Substitutions in a minibinder against Marinobacterium ElaA

The target was the ElaA protein from Marinobacterium.

Target sequence: MTSNQTVWKLLTFSRFDAPILESWLQLRQTVFVVEQRCAYPDIDGRDADALHLLGFVGDRLAAGARLFAPREEQLHAQIGRVVVAVEQRGSGLGKTLMQEALDACLERWPESPIKISAQAHLEHFYNSLGFRTISDQYDEDGIPHIDMEYRLK

Starting binder sequence: MSDEDDELVNFFAWKDKDGDPRLVIATFSLDEDGDPDDFRSKFFDLGDEEVRREVLEIMEEHLGEEEAREILARFLEDIENGESSEVVRRR

Structure prediction before any mutation:
Amino acid sequence: MTSNQTVWKLLTFSRFDAPILESWLQLRQTVFVVEQRCAYPDIDGRDADALHLLGFVGDRLAAGARLFAPREEQLHAQIGRVVVAVEQRGSGLGKTLMQEALDACLERWPESPIKISAQAHLEHFYNSLGFRTISDQYDEDGIPHIDMEYRLK
Amino acid sequence: MSDEDDELVNFFAWKDKDGDPRLVIATFSLDEDGDPDDFRSKFFDLGDEEVRREVLEIMEEHLGEEEAREILARFLEDIENGESSEVVRRR
């Protein structure tokens, strides 16, 4: 019964069981497509190449993010699909999720900068975590976005 | 000193790829240092007249009647000119 603490798991795509995968995709669809009223192709064929950071409260998925490793032709890690379930918002879980994602990236790729494509209206939130804006606004799936970067040094 | 009214609110408007006017209201809770530690976003279709009235009421609660009307009018003008438009307020 149980703890209100969030348990964090970092999974490769091949390590999902079907119920956890369904929960993750459902959470993303609920937030990015339904809540934002956007015809957004959230499932984009890139999940198989990513690490997935998932936060659970009890047996329920409460938060998640998608992480991409740096590559030789793209020398930065990428965090995306940052989402918190509606019943968990306002509790500081958004900051905790991003701290866990940053920690995971820094542990795995300590020499690489970390980038996000952030919804422009959330700039202050990401600024508070140490991200700095590095682009002008651009349209992504009907919502203005900015690129932001975290660099340890 | 710090109390339960410490929030940051962003009213952010734009025109989407289909030409429809949209607005998001993002409310940020603040930690003890005054930095955002979480947010809630609610999206609105400003093309719907009933939605515009709802948005105006919310803005009035945060900004007062005169300022809310002026800002909403500015938002609608700016996005017709191809710009996004925003106002951020601390509570």

Nothing here was measured at the bench; all structures and binding effects are computational predictions.

Trial 1 applied K17R+N81D to the starting design, the first parent (the best design so far). Binder loop residue K17 grazed target D139, and N81 in helix 2 had no stable target contact. Introducing the pair was predicted to leave binding about the same, and the parent was kept. R17 formed a salt bridge with D139, perhaps too solvent-exposed to add much, while D81 stayed off the interface.

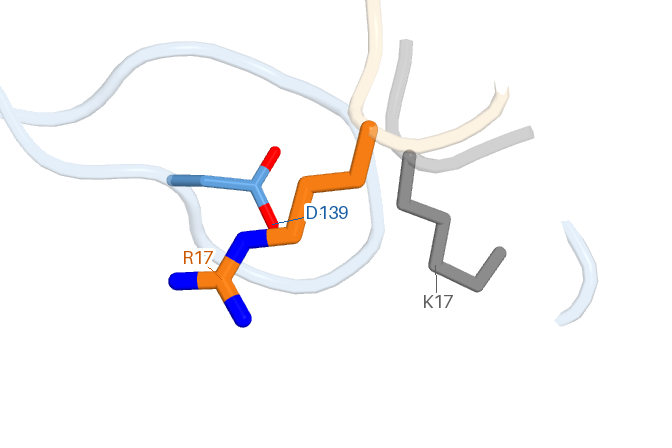
K17R beside target D139, with the old side chain gray, the new one orange and target residues blue. These views use one predicted model apiece and draw its polar contacts as dashes; the text counts only contacts that most of the models share.

Trial 2 was F12V+S84T. F12 in strand 1 lay against target A120, H121 and P144, and loop residue S84 hydrogen-bonded to target Q137. For this variant, binding was expected to be weaker than the parent's. T84 kept the bond, but V12 reached only H121, suggesting that valine was too small to span the patch.

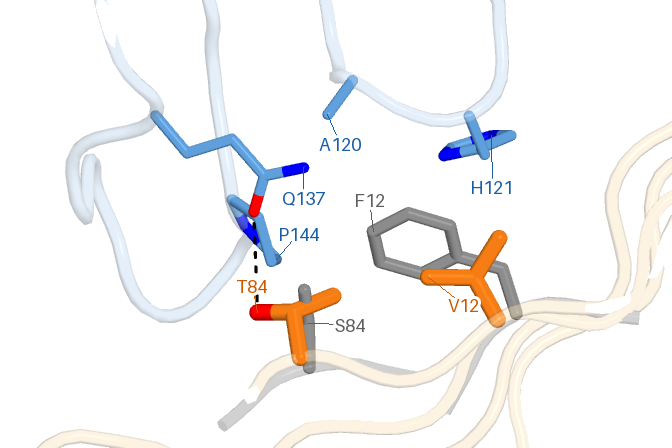
F12V+S84T with target A120, H121, Q137 and P144.

Trial 3 was R22K+D37H. R22 in strand 2 hydrogen-bonded to the target Q36 backbone; loop residue D37 rested on target G92 and K95, bonding backbone to backbone with K95. Were the pair adopted, the target would be held more weakly, according to the prediction. K22 only brushed target R37, and H37 made no lasting contact. Binder D35 took over from D31 in a salt bridge to K95, which apparently did not compensate.

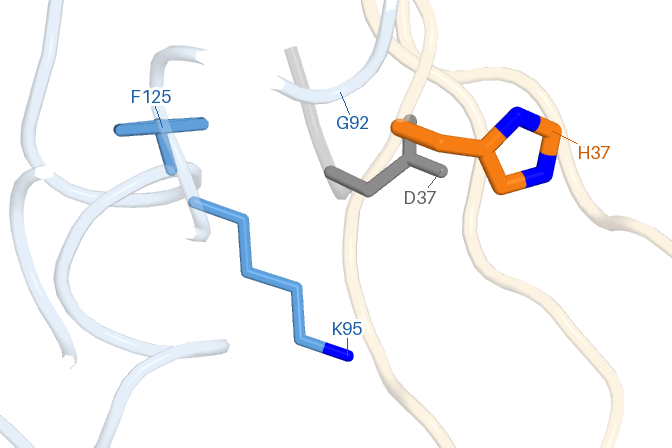
D37H with target G92, K95 and F125.

Trial 4, K17R+F28M, changed the lysine near target D139 and the strand 2 phenylalanine covering target L122 and F125. Introducing both left predicted binding essentially intact, and the parent stayed. R17 again paired with D139, and M28 covered the same hydrophobic residues, so an aromatic ring seemed unnecessary there.

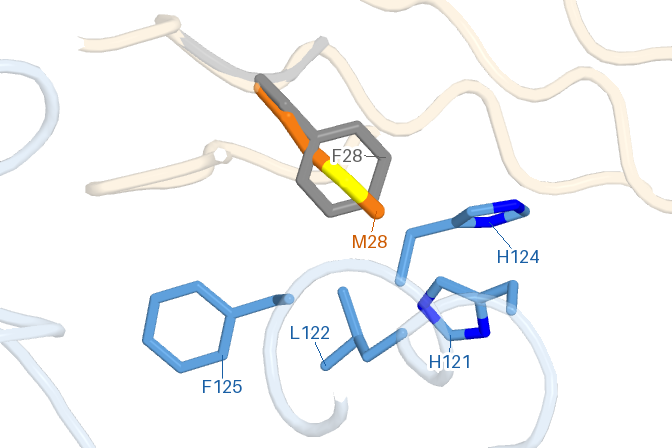
F28M with target H121, L122, H124 and F125.

Trial 5 put S41A+F43M into strand 3, where S41 hydrogen-bonded to target H121 and F43 contacted target Q36, H121 and I143. Expected binding for this variant was weaker than the parent's. Alanine had no hydroxyl for the bond, and M43 retained only I143. Binder R22 and D38 also lost bonds to target Q36 and L93, respectively. Either substitution could have been responsible.

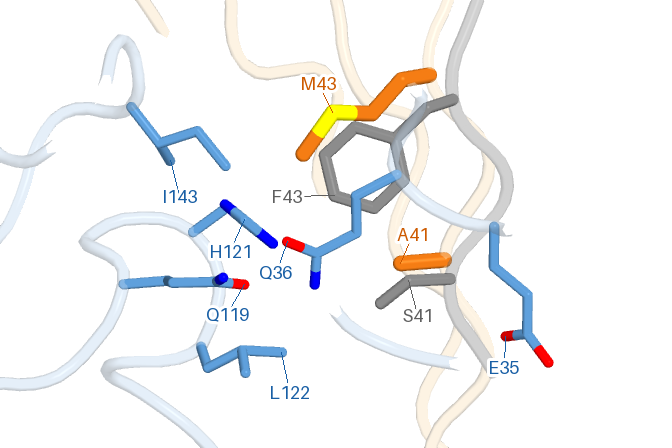
S41A+F43M with target Q36, H121, I143 and nearby residues.

Trial 6 was F28M+S29P+F44Y+S85Q. In strand 2, F28 covered target L122 and F125 and S29 skimmed target G90; F44 and S85, in strands 3 and 4, had no persistent contact. With these adopted, the target was predicted to be held more tightly, and the variant became the parent. The substituted positions kept much the same contacts, but binder D38 gained a hydrogen bond to the target G94 backbone. Proline may have steadied the adjoining loop, though no substitution could be credited alone.

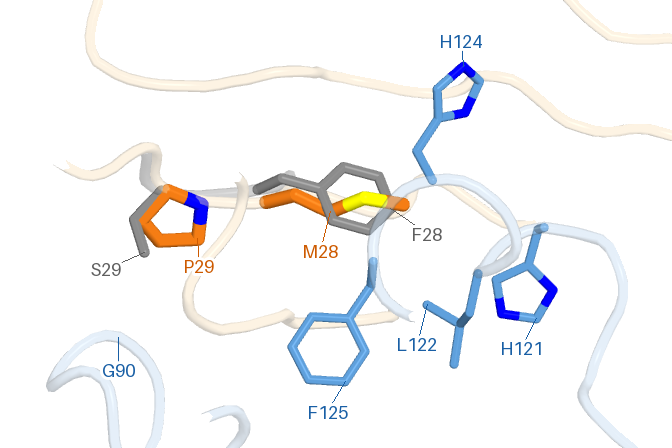
F28M+S29P with target G90, H121, L122, H124 and F125.

Trial 7 was P29R+D31Q+D37M+F43Y. P29 grazed target G90, loop residue D31 formed a salt bridge with target K95, D37 met target G92 and K95, and F43 lay on target Q36, H121 and I143. Introducing the set lowered predicted binding. R29, Q31 and Y43 hydrogen-bonded to target G90, K95 and Q119, respectively. However, the salt bridge and I143 contact disappeared, M37 made only glancing contacts, and binder P36 and D38 lost hydrogen bonds. A less well seated loop probably outweighed the gains.

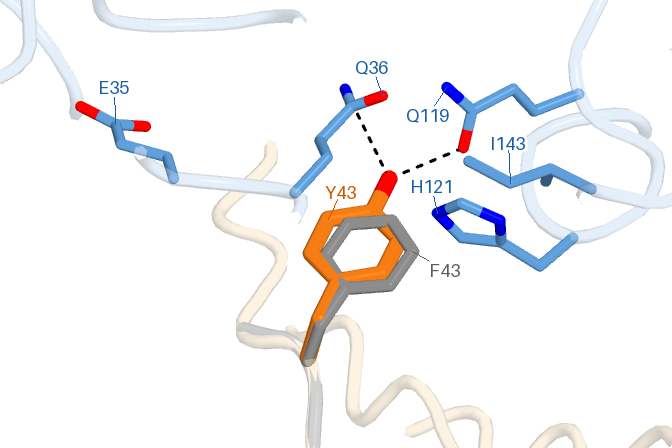
F43Y with target E35, Q36, Q119, H121 and I143.

Trial 8 was N10P+D38N. N10 in strand 1 hydrogen-bonded to the target H121 backbone, and loop residue D38 to the target backbone from G90 through G94. The variant was expected to bind more weakly than the parent. P10 scarcely reached H121, and N38 bonded to the target Q88 backbone instead. Backbone NH groups at the start of a helix often cradle an anion, so a neutral amide likely suited this site less well, although the proline may also have cost something.

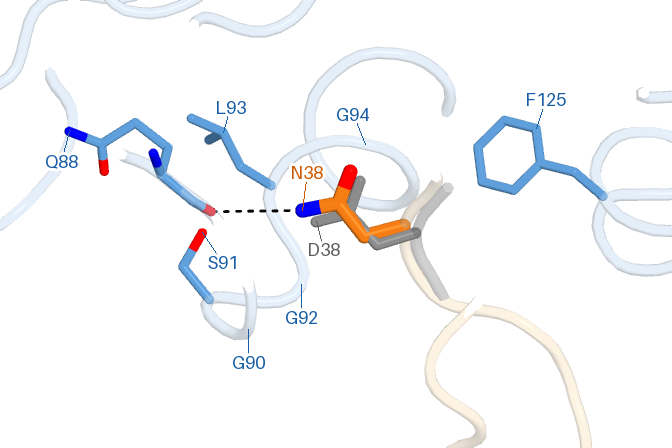
D38N with target Q88, G90 through G94, and F125.

Trial 9 was F12W+A26K+P36I+D37L. F12 covered target A120, H121 and P144, and A26 in strand 2 lightly touched target H121 and L122. In the loop, P36 sat on target F125 and S128, and D37 on target G92 and K95. Were these adopted, the predicted hold on the target would be far weaker. The binder could not be placed reliably, so contacts offered no explanation; crowding by larger side chains was one possibility.

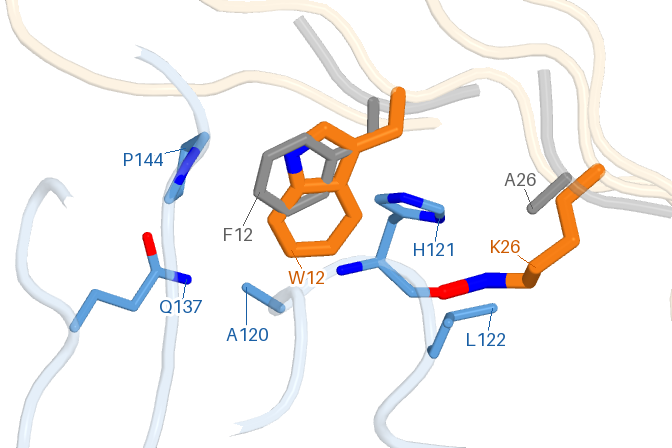
F12W+A26K with target A120, H121, L122, Q137 and P144.

Trial 10 was V24T+D37S. V24 in strand 2 touched target H121, and D37 lay against target G92 and K95. Introducing the pair was predicted to reduce binding. T24 still touched H121, while S37 kept the backbone bond to K95 without the packing, and binder P36 lost its bond to target S128. A looser loop or the added polarity at position 24 may have been the cause.

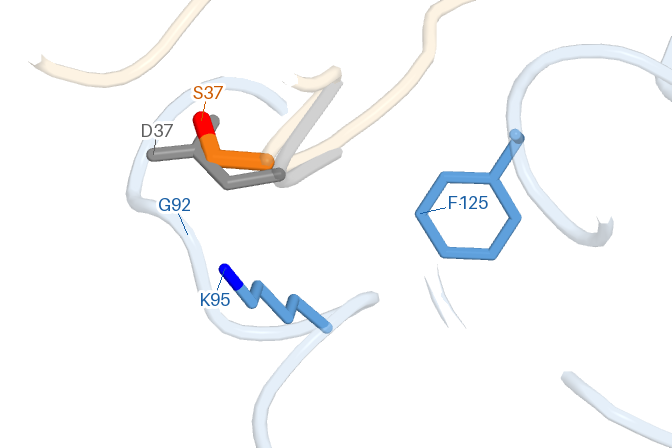
D37S with target G92, K95 and F125.

Trial 11, L8E+V24T, changed the strand 1 leucine against target H124 and the valine against target H121. For this variant, computed binding fell below the parent's. Both contacts survived and E8 added a hydrogen bond to H124, but binder R22 lost its bond to target Q36. Partly burying polar groups may have cost more than the new bond returned.

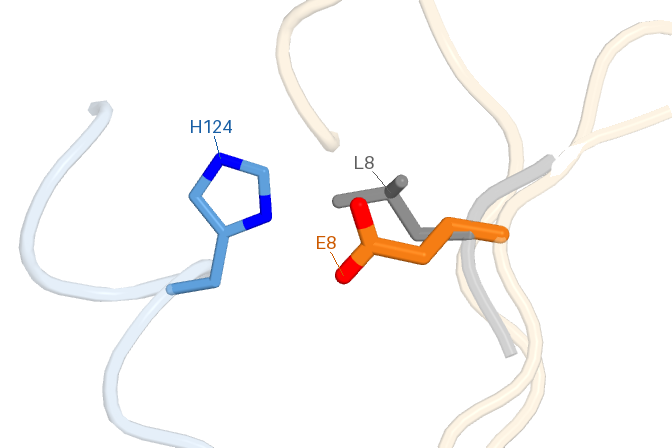
L8E with target H124.

Trial 12 was N10R+M28G. N10 bonded to the target H121 backbone, and M28 covered target L122 and F125. With both adopted, the target was expected to be held far more weakly. R10 preserved the bond and leaned on H121, but G28 made no stable contact and binder D37 came away from target G92 and K95. Removing the methionine side chain plausibly left a hydrophobic gap and an unsupported loop.

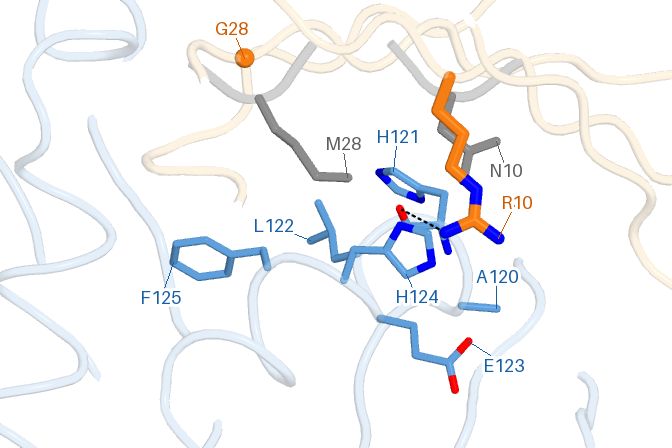
N10R+M28G with target A120 through F125.

Trial 13 was N10A+L23F+P29S+S41P. N10 and S41 hydrogen-bonded to target H121, P29 skimmed target G90, and L23 in strand 2 was off the interface. Introducing these sharply lowered predicted binding. Neither A10 nor P41 bonded to H121, while F23 and S29 added no contacts. The lost bonds probably mattered, and proline may also have distorted strand 3.

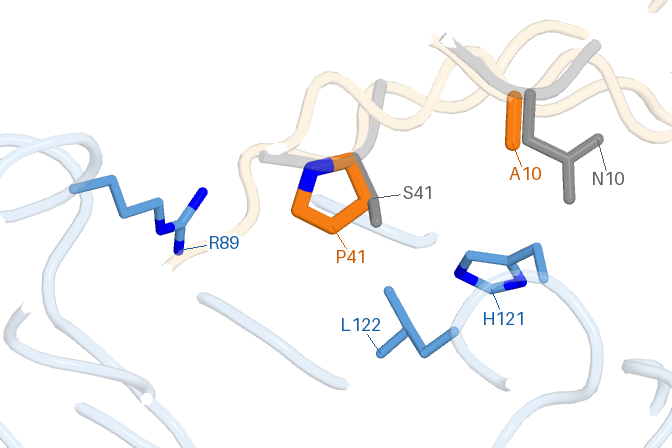
N10A+S41P with target R89, H121 and L122.

Trial 14 was L8A+N10Y+V24I+F39T. L8 touched target H124, N10 and V24 engaged target H121, and loop residue F39 covered target L122 and F125. Binding for this variant was expected to be far weaker than the parent's. A8 lost contact, Y10 traded the H121 bond for packing against H124, I24 stayed on H121, and T39 reached only L122. Reduced hydrophobic cover and the missing bond were both plausible causes.

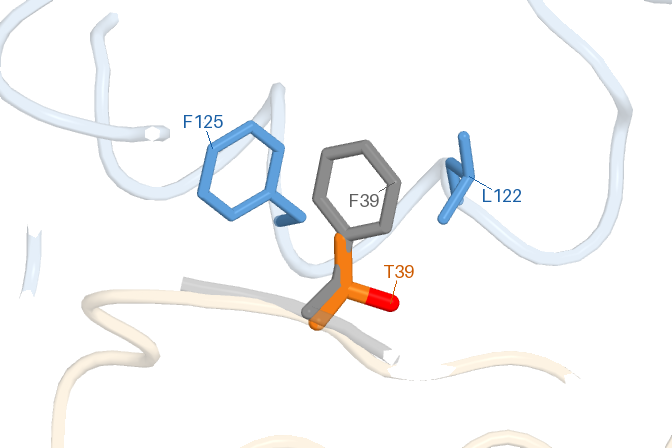
F39T with target L122 and F125.

Trial 15 was R22F+P29S+D37N+F39M. R22 bonded to the target Q36 backbone, P29 grazed target G90, D37 met target G92 and K95, and F39 covered target L122 and F125. Were the set adopted, the modelled hold on the target would be much weaker. S29, N37 and M39 preserved their positions' contacts, but F22 had none, and binder P36 and D38 lost bonds to target S128 and S91, respectively. Losing the arginine's hydrogen bond may have compounded a shift in the loop.

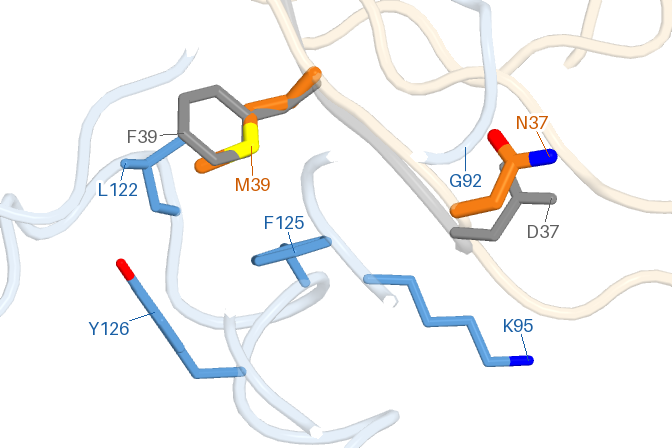
D37N+F39M with target G92, K95, L122, F125 and Y126.

Trial 16 was K17R+R40D. In this parent, K17 had no stable contact and R40 in strand 3 lay against target R89. Introducing the pair raised predicted binding, and the variant became the parent. R17 formed a salt bridge with target D139 and touched target D141, while D40 formed a salt bridge with R89. Since the earlier K17R variants had changed little, replacing like charges with an opposite pair at R89 seemed the likelier reason, though R40D was never tried alone.

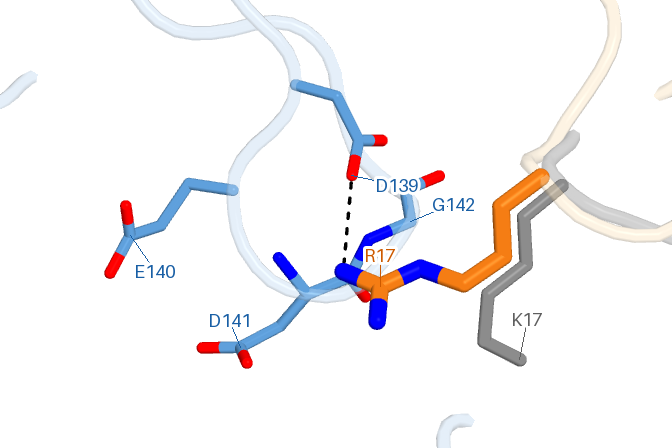
K17R with target D139, E140, D141 and G142.

Trial 17 was D38S+F43H. D38 bonded along the target backbone from G90 through G94, and F43 contacted target Q36 and I143. For this variant, expected binding was far below the parent's. S38 made only faint contacts, and H43 kept Q36 but lost I143. Serine was probably too short, and lacked the charge, to replace aspartate, though the more polar ring at 43 may have contributed.

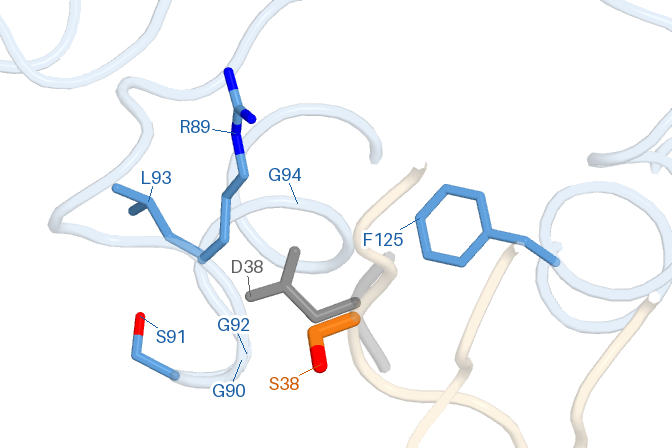
D38S with target R89 through G94 and F125.

The best design overall came from trial 16 and carried K17R+F28M+S29P+R40D+F44Y+S85Q. It was predicted to bind better than the starting design, with a confidently modelled interface.

Final binder sequence: MSDEDDELVNFFAWKDRDGDPRLVIATMPLDEDGDPDDFDSKFYDLGDEEVRREVLEIMEEHLGEEEAREILARFLEDIENGESQEVVRRR

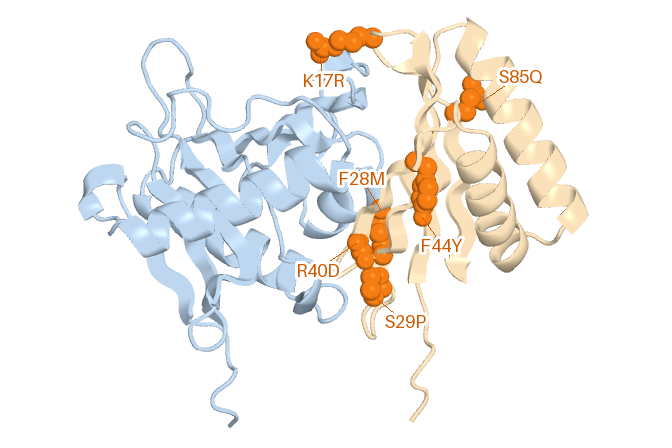
The final complex, with the target pale blue, the binder pale orange and side chains that differ from the start as orange spheres.

Because substitutions always came in groups, the preferences at single positions remained inferences. The predictions favored an aspartate at binder position 38, facing the target backbone from G90 through G94, with P36 and D37 seating the same loop. They favored sizeable hydrophobic side chains over target L122 and F125: phenylalanine or methionine at 28, and phenylalanine at 39. Around target H121, H124, I143 and P144, they favored hydrogen bonds from binder N10 and S41 amid nonpolar L8, F12, V24 and F43; binder W14 also packed there but was never varied.

Elsewhere, the predictions favored keeping binder R22 for the target Q36 backbone and matching charges, with binder D40 opposite R89, D31 opposite K95 and, less clearly, R17 opposite D139. They went against variants that removed the charge at 38, replaced D37, shrank the hydrophobic contacts or made them polar, or put proline at 10 or 41. New hydrogen bonds did not rescue predicted binding when established contacts were lost alongside them.